Side-chain swaps in a minibinder against chloramphenicol phosphotransferase

The target was chloramphenicol phosphotransferase, a bacterial enzyme that inactivates the antibiotic chloramphenicol. Its site comprised an arginine-rich loop leading into a helix, with adjoining polar and aromatic surfaces. The 74-residue binder met it mainly through its second helix and the long loop that follows. All structures and changes in binding were computed, and none was checked by experiment.

Target sequence: MKAQSVAIVLNGASSAGKSSIAKAIQRLSSVPVLHASLDAFTDMFDWAAIGDESIRRECHSVGVANFHATLPLLASSRFPVVVDHVFEQHAWFEACRDSLKAKHTLFIGVRCPLSVLEQRERARGDRRIGLARWQFARVYQDKPYALEVDTSELTPNECAMSILRFASDAANG

Starting binder sequence: MTLREWFVKNANLNLDEKEARYKTDEFSEFLMWESLPASEGYSSSGKGSGTFKLPEEFSDEELEELLEKFLAEQ

This is the structural model for those sequences.
Amino acid sequence: MKAQSVAIVLNGASSAGKSSIAKAIQRLSSVPVLHASLDAFTDMFDWAAIGDESIRRECHSVGVANFHATLPLLASSRFPVVVDHVFEQHAWFEACRDSLKAKHTLFIGVRCPLSVLEQRERARGDRRIGLARWQFARVYQDKPYALEVDTSELTPNECAMSILRFASDAANG
Amino acid sequence: MTLREWFVKNANLNLDEKEARYKTDEFSEFLMWESLPASEGYSSSGKGSGTFKLPEEFSDEELEELLEKFLAEQ
């Protein structure tokens, strides 16, 4: 990596394998890598304690906004950052891109056929049925992916190696 | 008809293309939240149990009612 740290942004539908890839990147990288997860920020609320749906929507918006506002700080060290995101709204992609504009940022499309996503969603049991289908229709559109990986064809380790090799090549020229 | 085409036609907000995209994204998320059952232990990130509707699973009457509710909150 050049002296300036890199940002790797993983975008994909629920159950596509983003967090597994992020963890594999951390494990396989020759340097420590910060894993910045959108879920970590939205999970700061105690959702079971919120009964009002309008308040839940507001809390969700706060979590997403706080994530984007904090990204410049999370990316400010000499260590690379892997951003684990799901661009459900185009405005979230723009906010993420703008938050990382001072960094060399690589957008990675984490793909998986819908039927496989739905099978993984059912097998997990910790996600609402239909979330993957809803996100699949919307999260990939109009993004400038430097690389795409298909998690039905590649393991998390293989995806991470491909991403790390691509990032190293881009940094060295 | 896509949800964006339906929204632009029915919302009467005089939006340019970029604004229409943003507002439709917000409306789609609103529909997702409205489809979620009240239950213990679920989160906005989709964690938890239960099932929600996709936009195409709402009837025209439901979409019109929810559009009024959405616009009233704007």

Every swap was made in the binder, and each mutant was built on and compared with the working design, the best up to that point.

1. Versus the starting design, W33F with E73L was predicted to bind about equally well. In helix 2, the smaller ring still packed against target R56, R57 and H60 but no longer reached E53. In helix 3, leucine gave up the salt bridge to target R57, suggesting that this pairing was dispensable. Neither swap was kept.

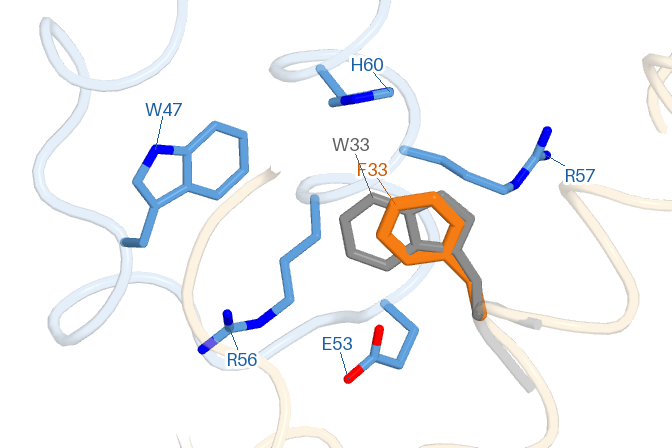
W33F beside target E53, R56, R57 and H60, with the old side chain gray, the new one orange and target residues blue. The close-ups each come from a single predicted structure, whose polar contacts are dashed; the text counts only contacts that most of the models share.

2. The M32F mutant was expected to bind less avidly than the working design. The helix 2 methionine had rested on target W134, whereas the mutant could not be placed reliably. A rigid ring may fit poorly where a flexible chain had lain.

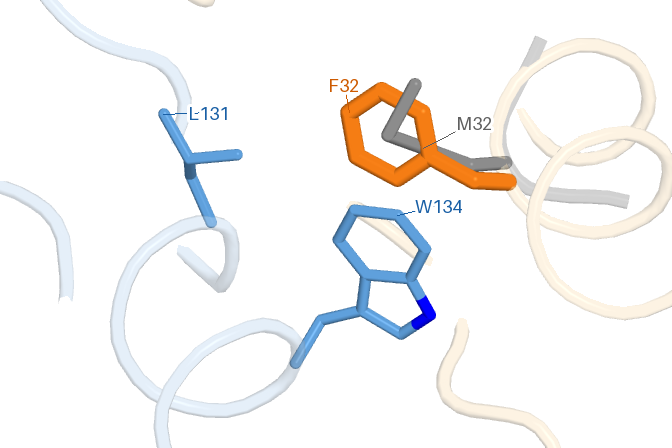
M32F with target L131 and W134.

3. The predicted consequence of F52D for complex formation was a loss. The loop phenylalanine had packed against target R128, G130 and L131, and with aspartate no dependable pose emerged. Despite the nearby arginine, this spot probably needed a nonpolar group.

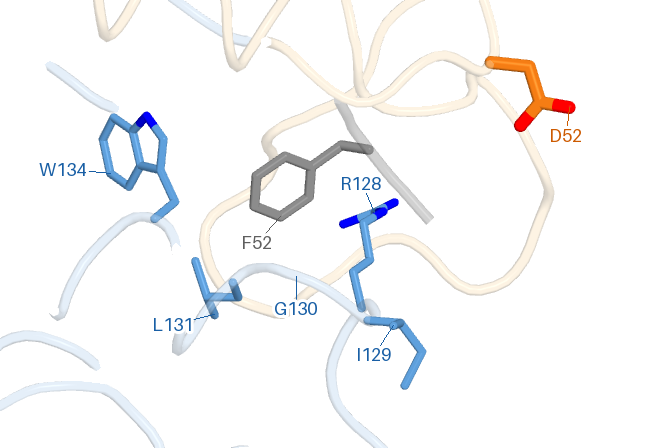
F52D laid onto the earlier pose, with target R128, G130 and L131.

4. For F52I, the computed call was better binding. Isoleucine retained the ring's partners and added target W134, while its backbone formed hydrogen bonds to target I129 and R133. A compact hydrophobic side chain may have let the loop settle closer. This mutant became the working design.

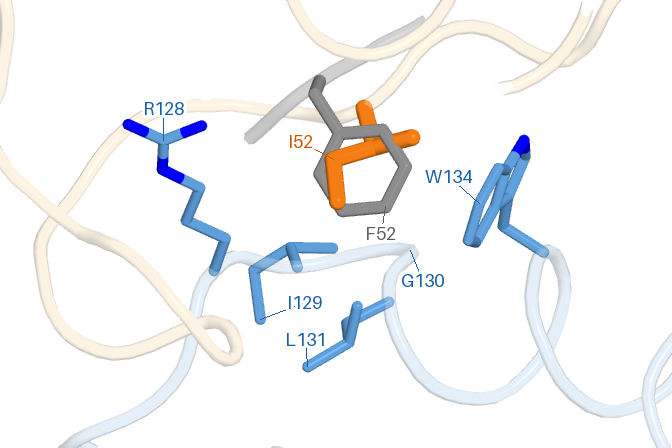
F52I with target R128, I129, G130, L131 and W134.

5. With E29Q and S39G, the modelled complex was far more stable. In helix 2, E29 had hydrogen-bonded to target H60 and Q89 but lay near the like-charged E88. Glutamine bonded to E88 and Q89 and packed against W92 and W134, plausibly turning repulsion into attraction. Loop position 39 went from no lasting contact to grazing target E53. Both swaps were carried forward, though their contributions were not separated.

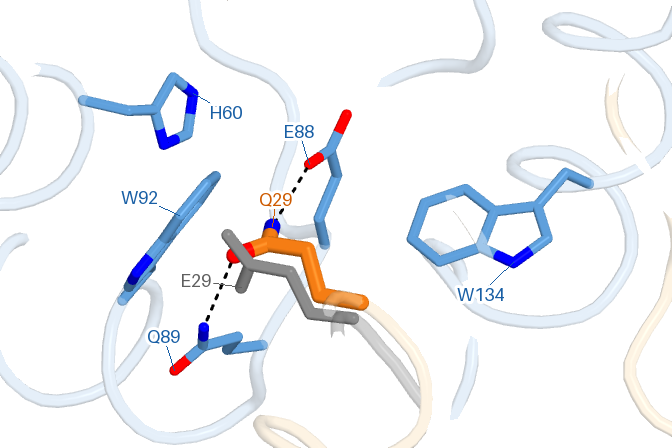
E29Q with target H60, E88, Q89, W92 and W134.

6. Versus the working design, E40D was predicted to bind about as well. This loop residue's backbone hydrogen bond moved from target R128 to R56, and binder K47 regained a salt bridge to target D43. The exchange appeared roughly even, and E40 stayed.

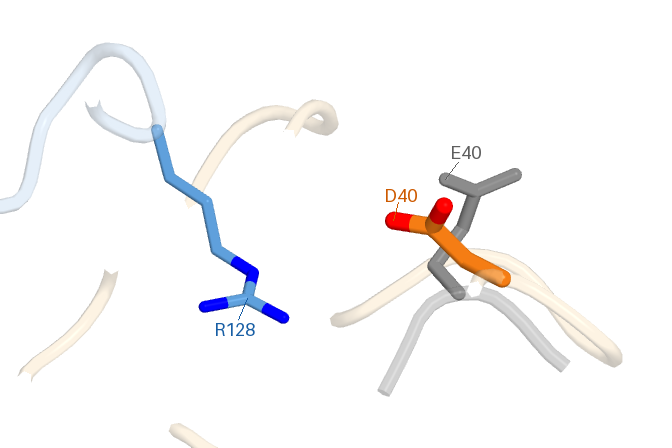
E40D with target R128.

7. The A38G and K53E mutant was expected to bind far less avidly. Binder A38 had only brushed target E53, and binder K53 target R133 and W134; neither replacement held a contact. The pose shifted, and the binder loop lost backbone bonds from E40 and G46 to target R128. The faint original contacts could not explain so large a drop, which may have reflected an altered loop shape.

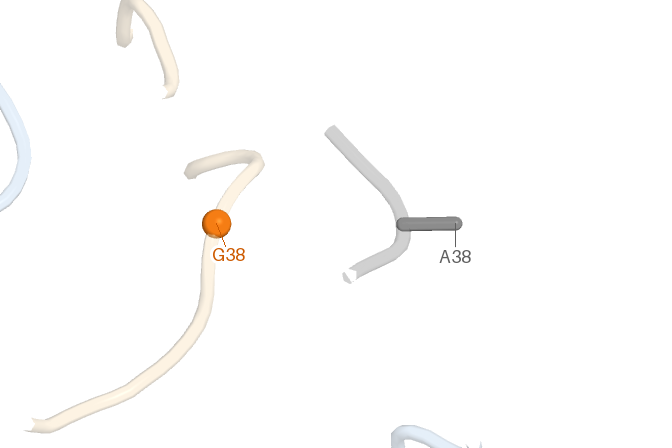
A38G, with the old binder laid onto the new pose and no target residue close enough to draw.

8. Y22D with W33F made little predicted difference to complex formation. In helix 2, Y22 had packed against target A91 and hydrogen-bonded to E94. Aspartate instead set a like charge beside E94, but new salt bridges to it from binder K18 and R21 may have compensated. F33 preserved the packing against target R57 and H60. Neither swap was adopted.

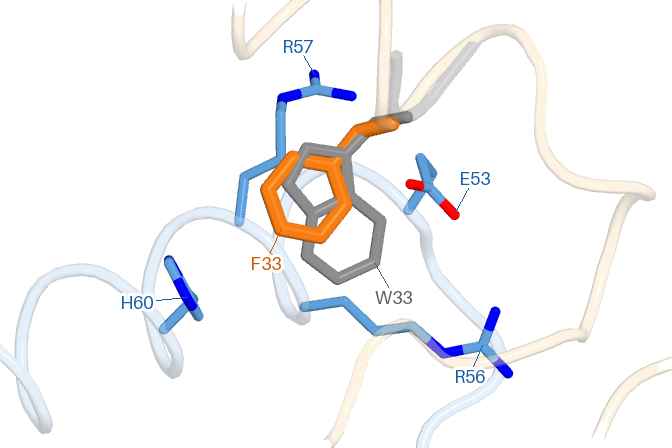
W33F with target E53, R56, R57 and H60.

9. For D25H with P37R, the computed call was much worse binding. Helix 2 residue D25 had packed against target Q89 and hydrogen-bonded to the H90 backbone. Histidine made only glancing contacts, and binder Y22 lost its hold on target A91 and E94. Loop position 37, previously free, now touched target E53. Losing the aspartate was a plausible cause, but so was replacing a loop-stiffening proline.

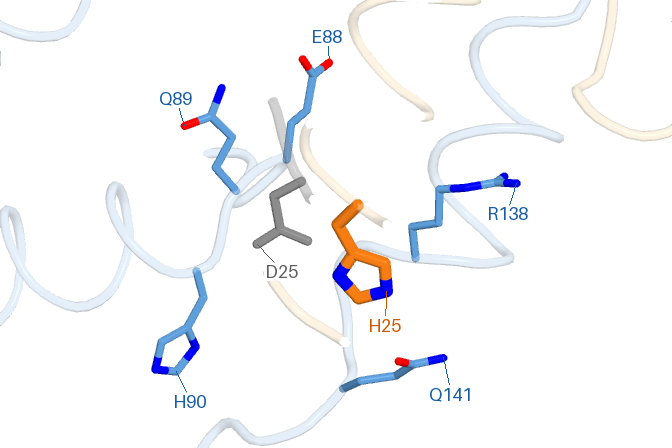
D25H with target E88, Q89, H90 and R138.

10. With L36F, the modelled complex was about as stable as before. Both side chains packed against target R128, which seemed to accept either hydrophobic shape. Some backbone bonds elsewhere in the binder loop disappeared without evident cost. L36 was retained.

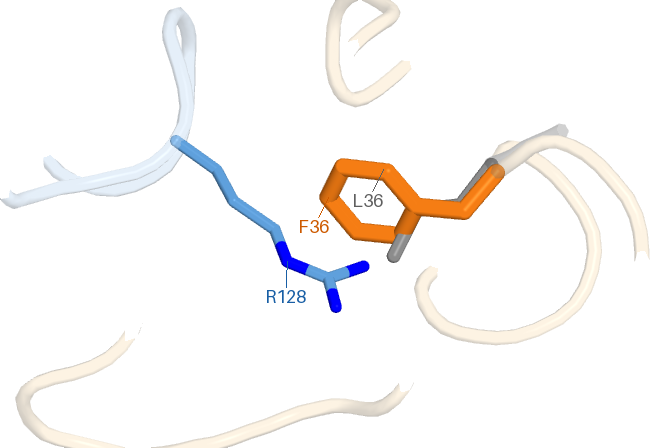
L36F with target R128.

11. Versus the working design, R21H was predicted to bind about equally well. Histidine maintained this helix 2 position's packing against target H90 but lost the salt bridge to D142. It also removed a like charge near target K143, so the effects may have cancelled. R21 stayed.

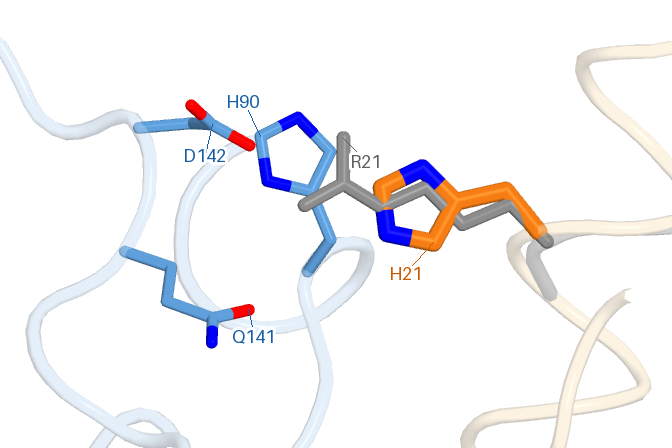
R21H with target H90, Q141 and D142.

12. The Y42Q and E73S mutant was expected to bind less avidly. Loop residue Y42 had packed against target H60 and hydrogen-bonded to E88, whereas glutamine only skimmed W47 and R128. Serine gave up the salt bridge to target R57. Since mutant 1 had tolerated losing that bridge, the tyrosine swap was the likelier cause.

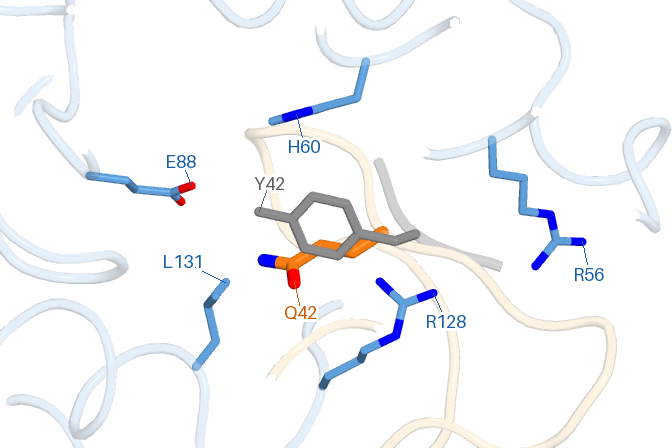
Y42Q with target H60, E88, R128 and L131.

13. The predicted consequence of F30Q for complex formation was a loss. Both helix 2 side chains packed against target R57, but an aromatic face probably suited the arginine better than an amide did. Binder K69 also came near R57, an unfavorable meeting of positive charges.

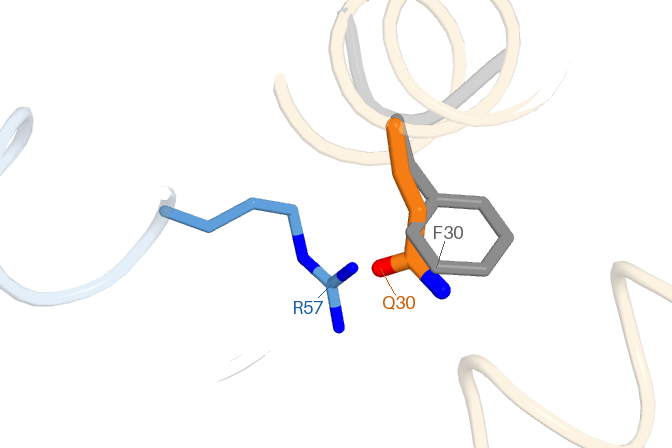
F30Q with target R57.

14. For S28D with W33M, the computed call was much better binding. In helix 2, a serine hydrogen bond to target R138 became a salt bridge, with added packing against W134. Methionine maintained the tryptophan's contacts with target R57 and H60. Elsewhere, binder M32 reached target L131 and binder E40 paired with target R128. Charge matching offered a likely explanation, although neither swap was tested alone. Both entered the working design.

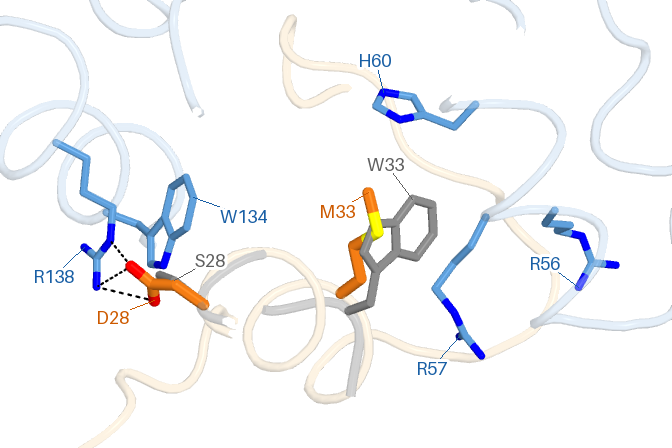
S28D and W33M with target R57, H60, W134 and R138.

15. With L36R, the modelled complex was far less stable. Arginine still touched target R128 and gained a salt bridge to E53, but placed positive charge beside R56 and R128. Backbone bonds from binder G39 and G41 to the target were lost. As phenylalanine had been tolerated here, charge seemed more to blame than bulk.

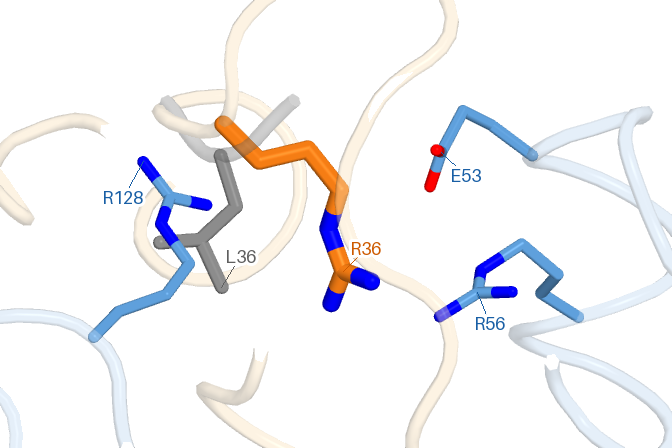
L36R with target E53, R56 and R128.

16. Versus the working design, Y42N was predicted to bind far worse. Tyrosine had packed against target H60, E88 and L131 and hydrogen-bonded to E88; asparagine merely grazed W47 and R128. Binder E40 also lost its salt bridge to target R128. This single swap supported the reading of mutant 12: a small amide apparently could not replace the ring and its hydroxyl.

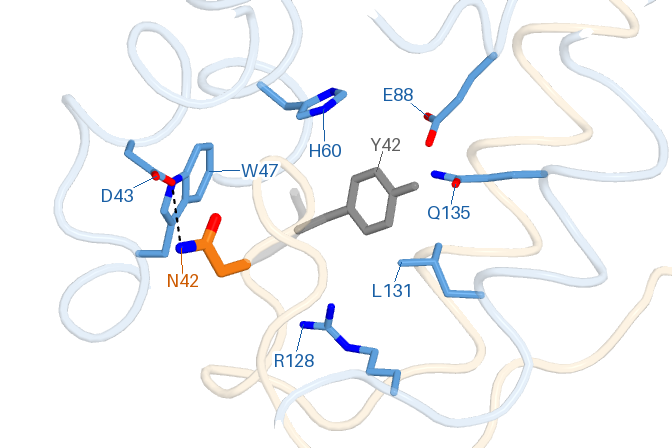
Y42N with target H60, E88, R128 and L131.

17. The R21Y and D28M mutant was expected to bind less avidly. Tyrosine still packed against target H90 but made no salt bridge to D142. Methionine lost the bridge to target R138 and hardly met it or W134. Because R21H had been tolerated, removing D28 was the more probable cause, though this was not isolated.

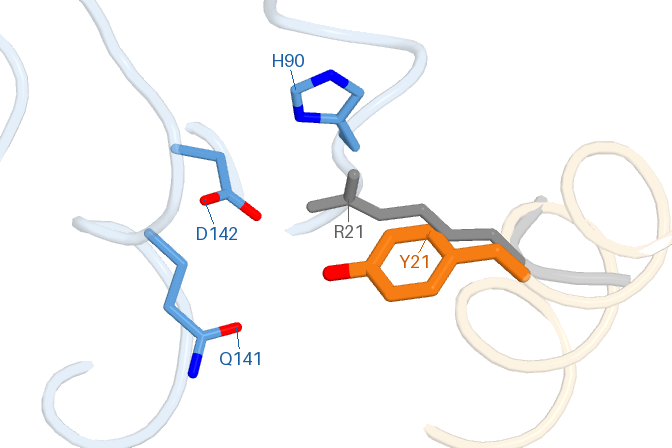
R21Y with target H90, Q141 and D142.

The best design overall was mutant 14, carrying S28D, E29Q, W33M, S39G and F52I. It was predicted to bind far better than the starting design, with a confidently modelled interface.

Final binder sequence: MTLREWFVKNANLNLDEKEARYKTDEFDQFLMMESLPAGEGYSSSGKGSGTIKLPEEFSDEELEELLEKFLAEQ

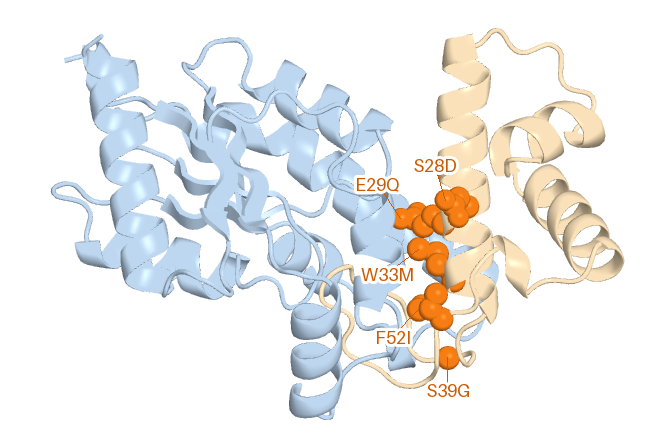
The final complex, with the target pale blue, the binder pale orange and side chains that differ from the start as orange spheres.

Along binder helix 2, the predictions favored an acid at 28 facing target R138, a neutral amide at 29 beside target E88, an aromatic ring at 30 on target R57, and methionine at 32 on target W134. D25 and M33 also belonged to the favored set, although, like positions 28 and 29, they were only changed in pairs. In the binder loop, the predictions favored a hydrophobic residue at 36, tyrosine at 42 against target H60 and E88, isoleucine at 52 against target L131 and W134, and a backbone able to hydrogen-bond along target D126 to I129. Binder positions 21, 22, 40 and 73 appeared more forgiving. The predictions argued against positive charge at 36, an acid at 52, phenylalanine at 32, amides at 30 or 42, and combined changes that displaced the loop.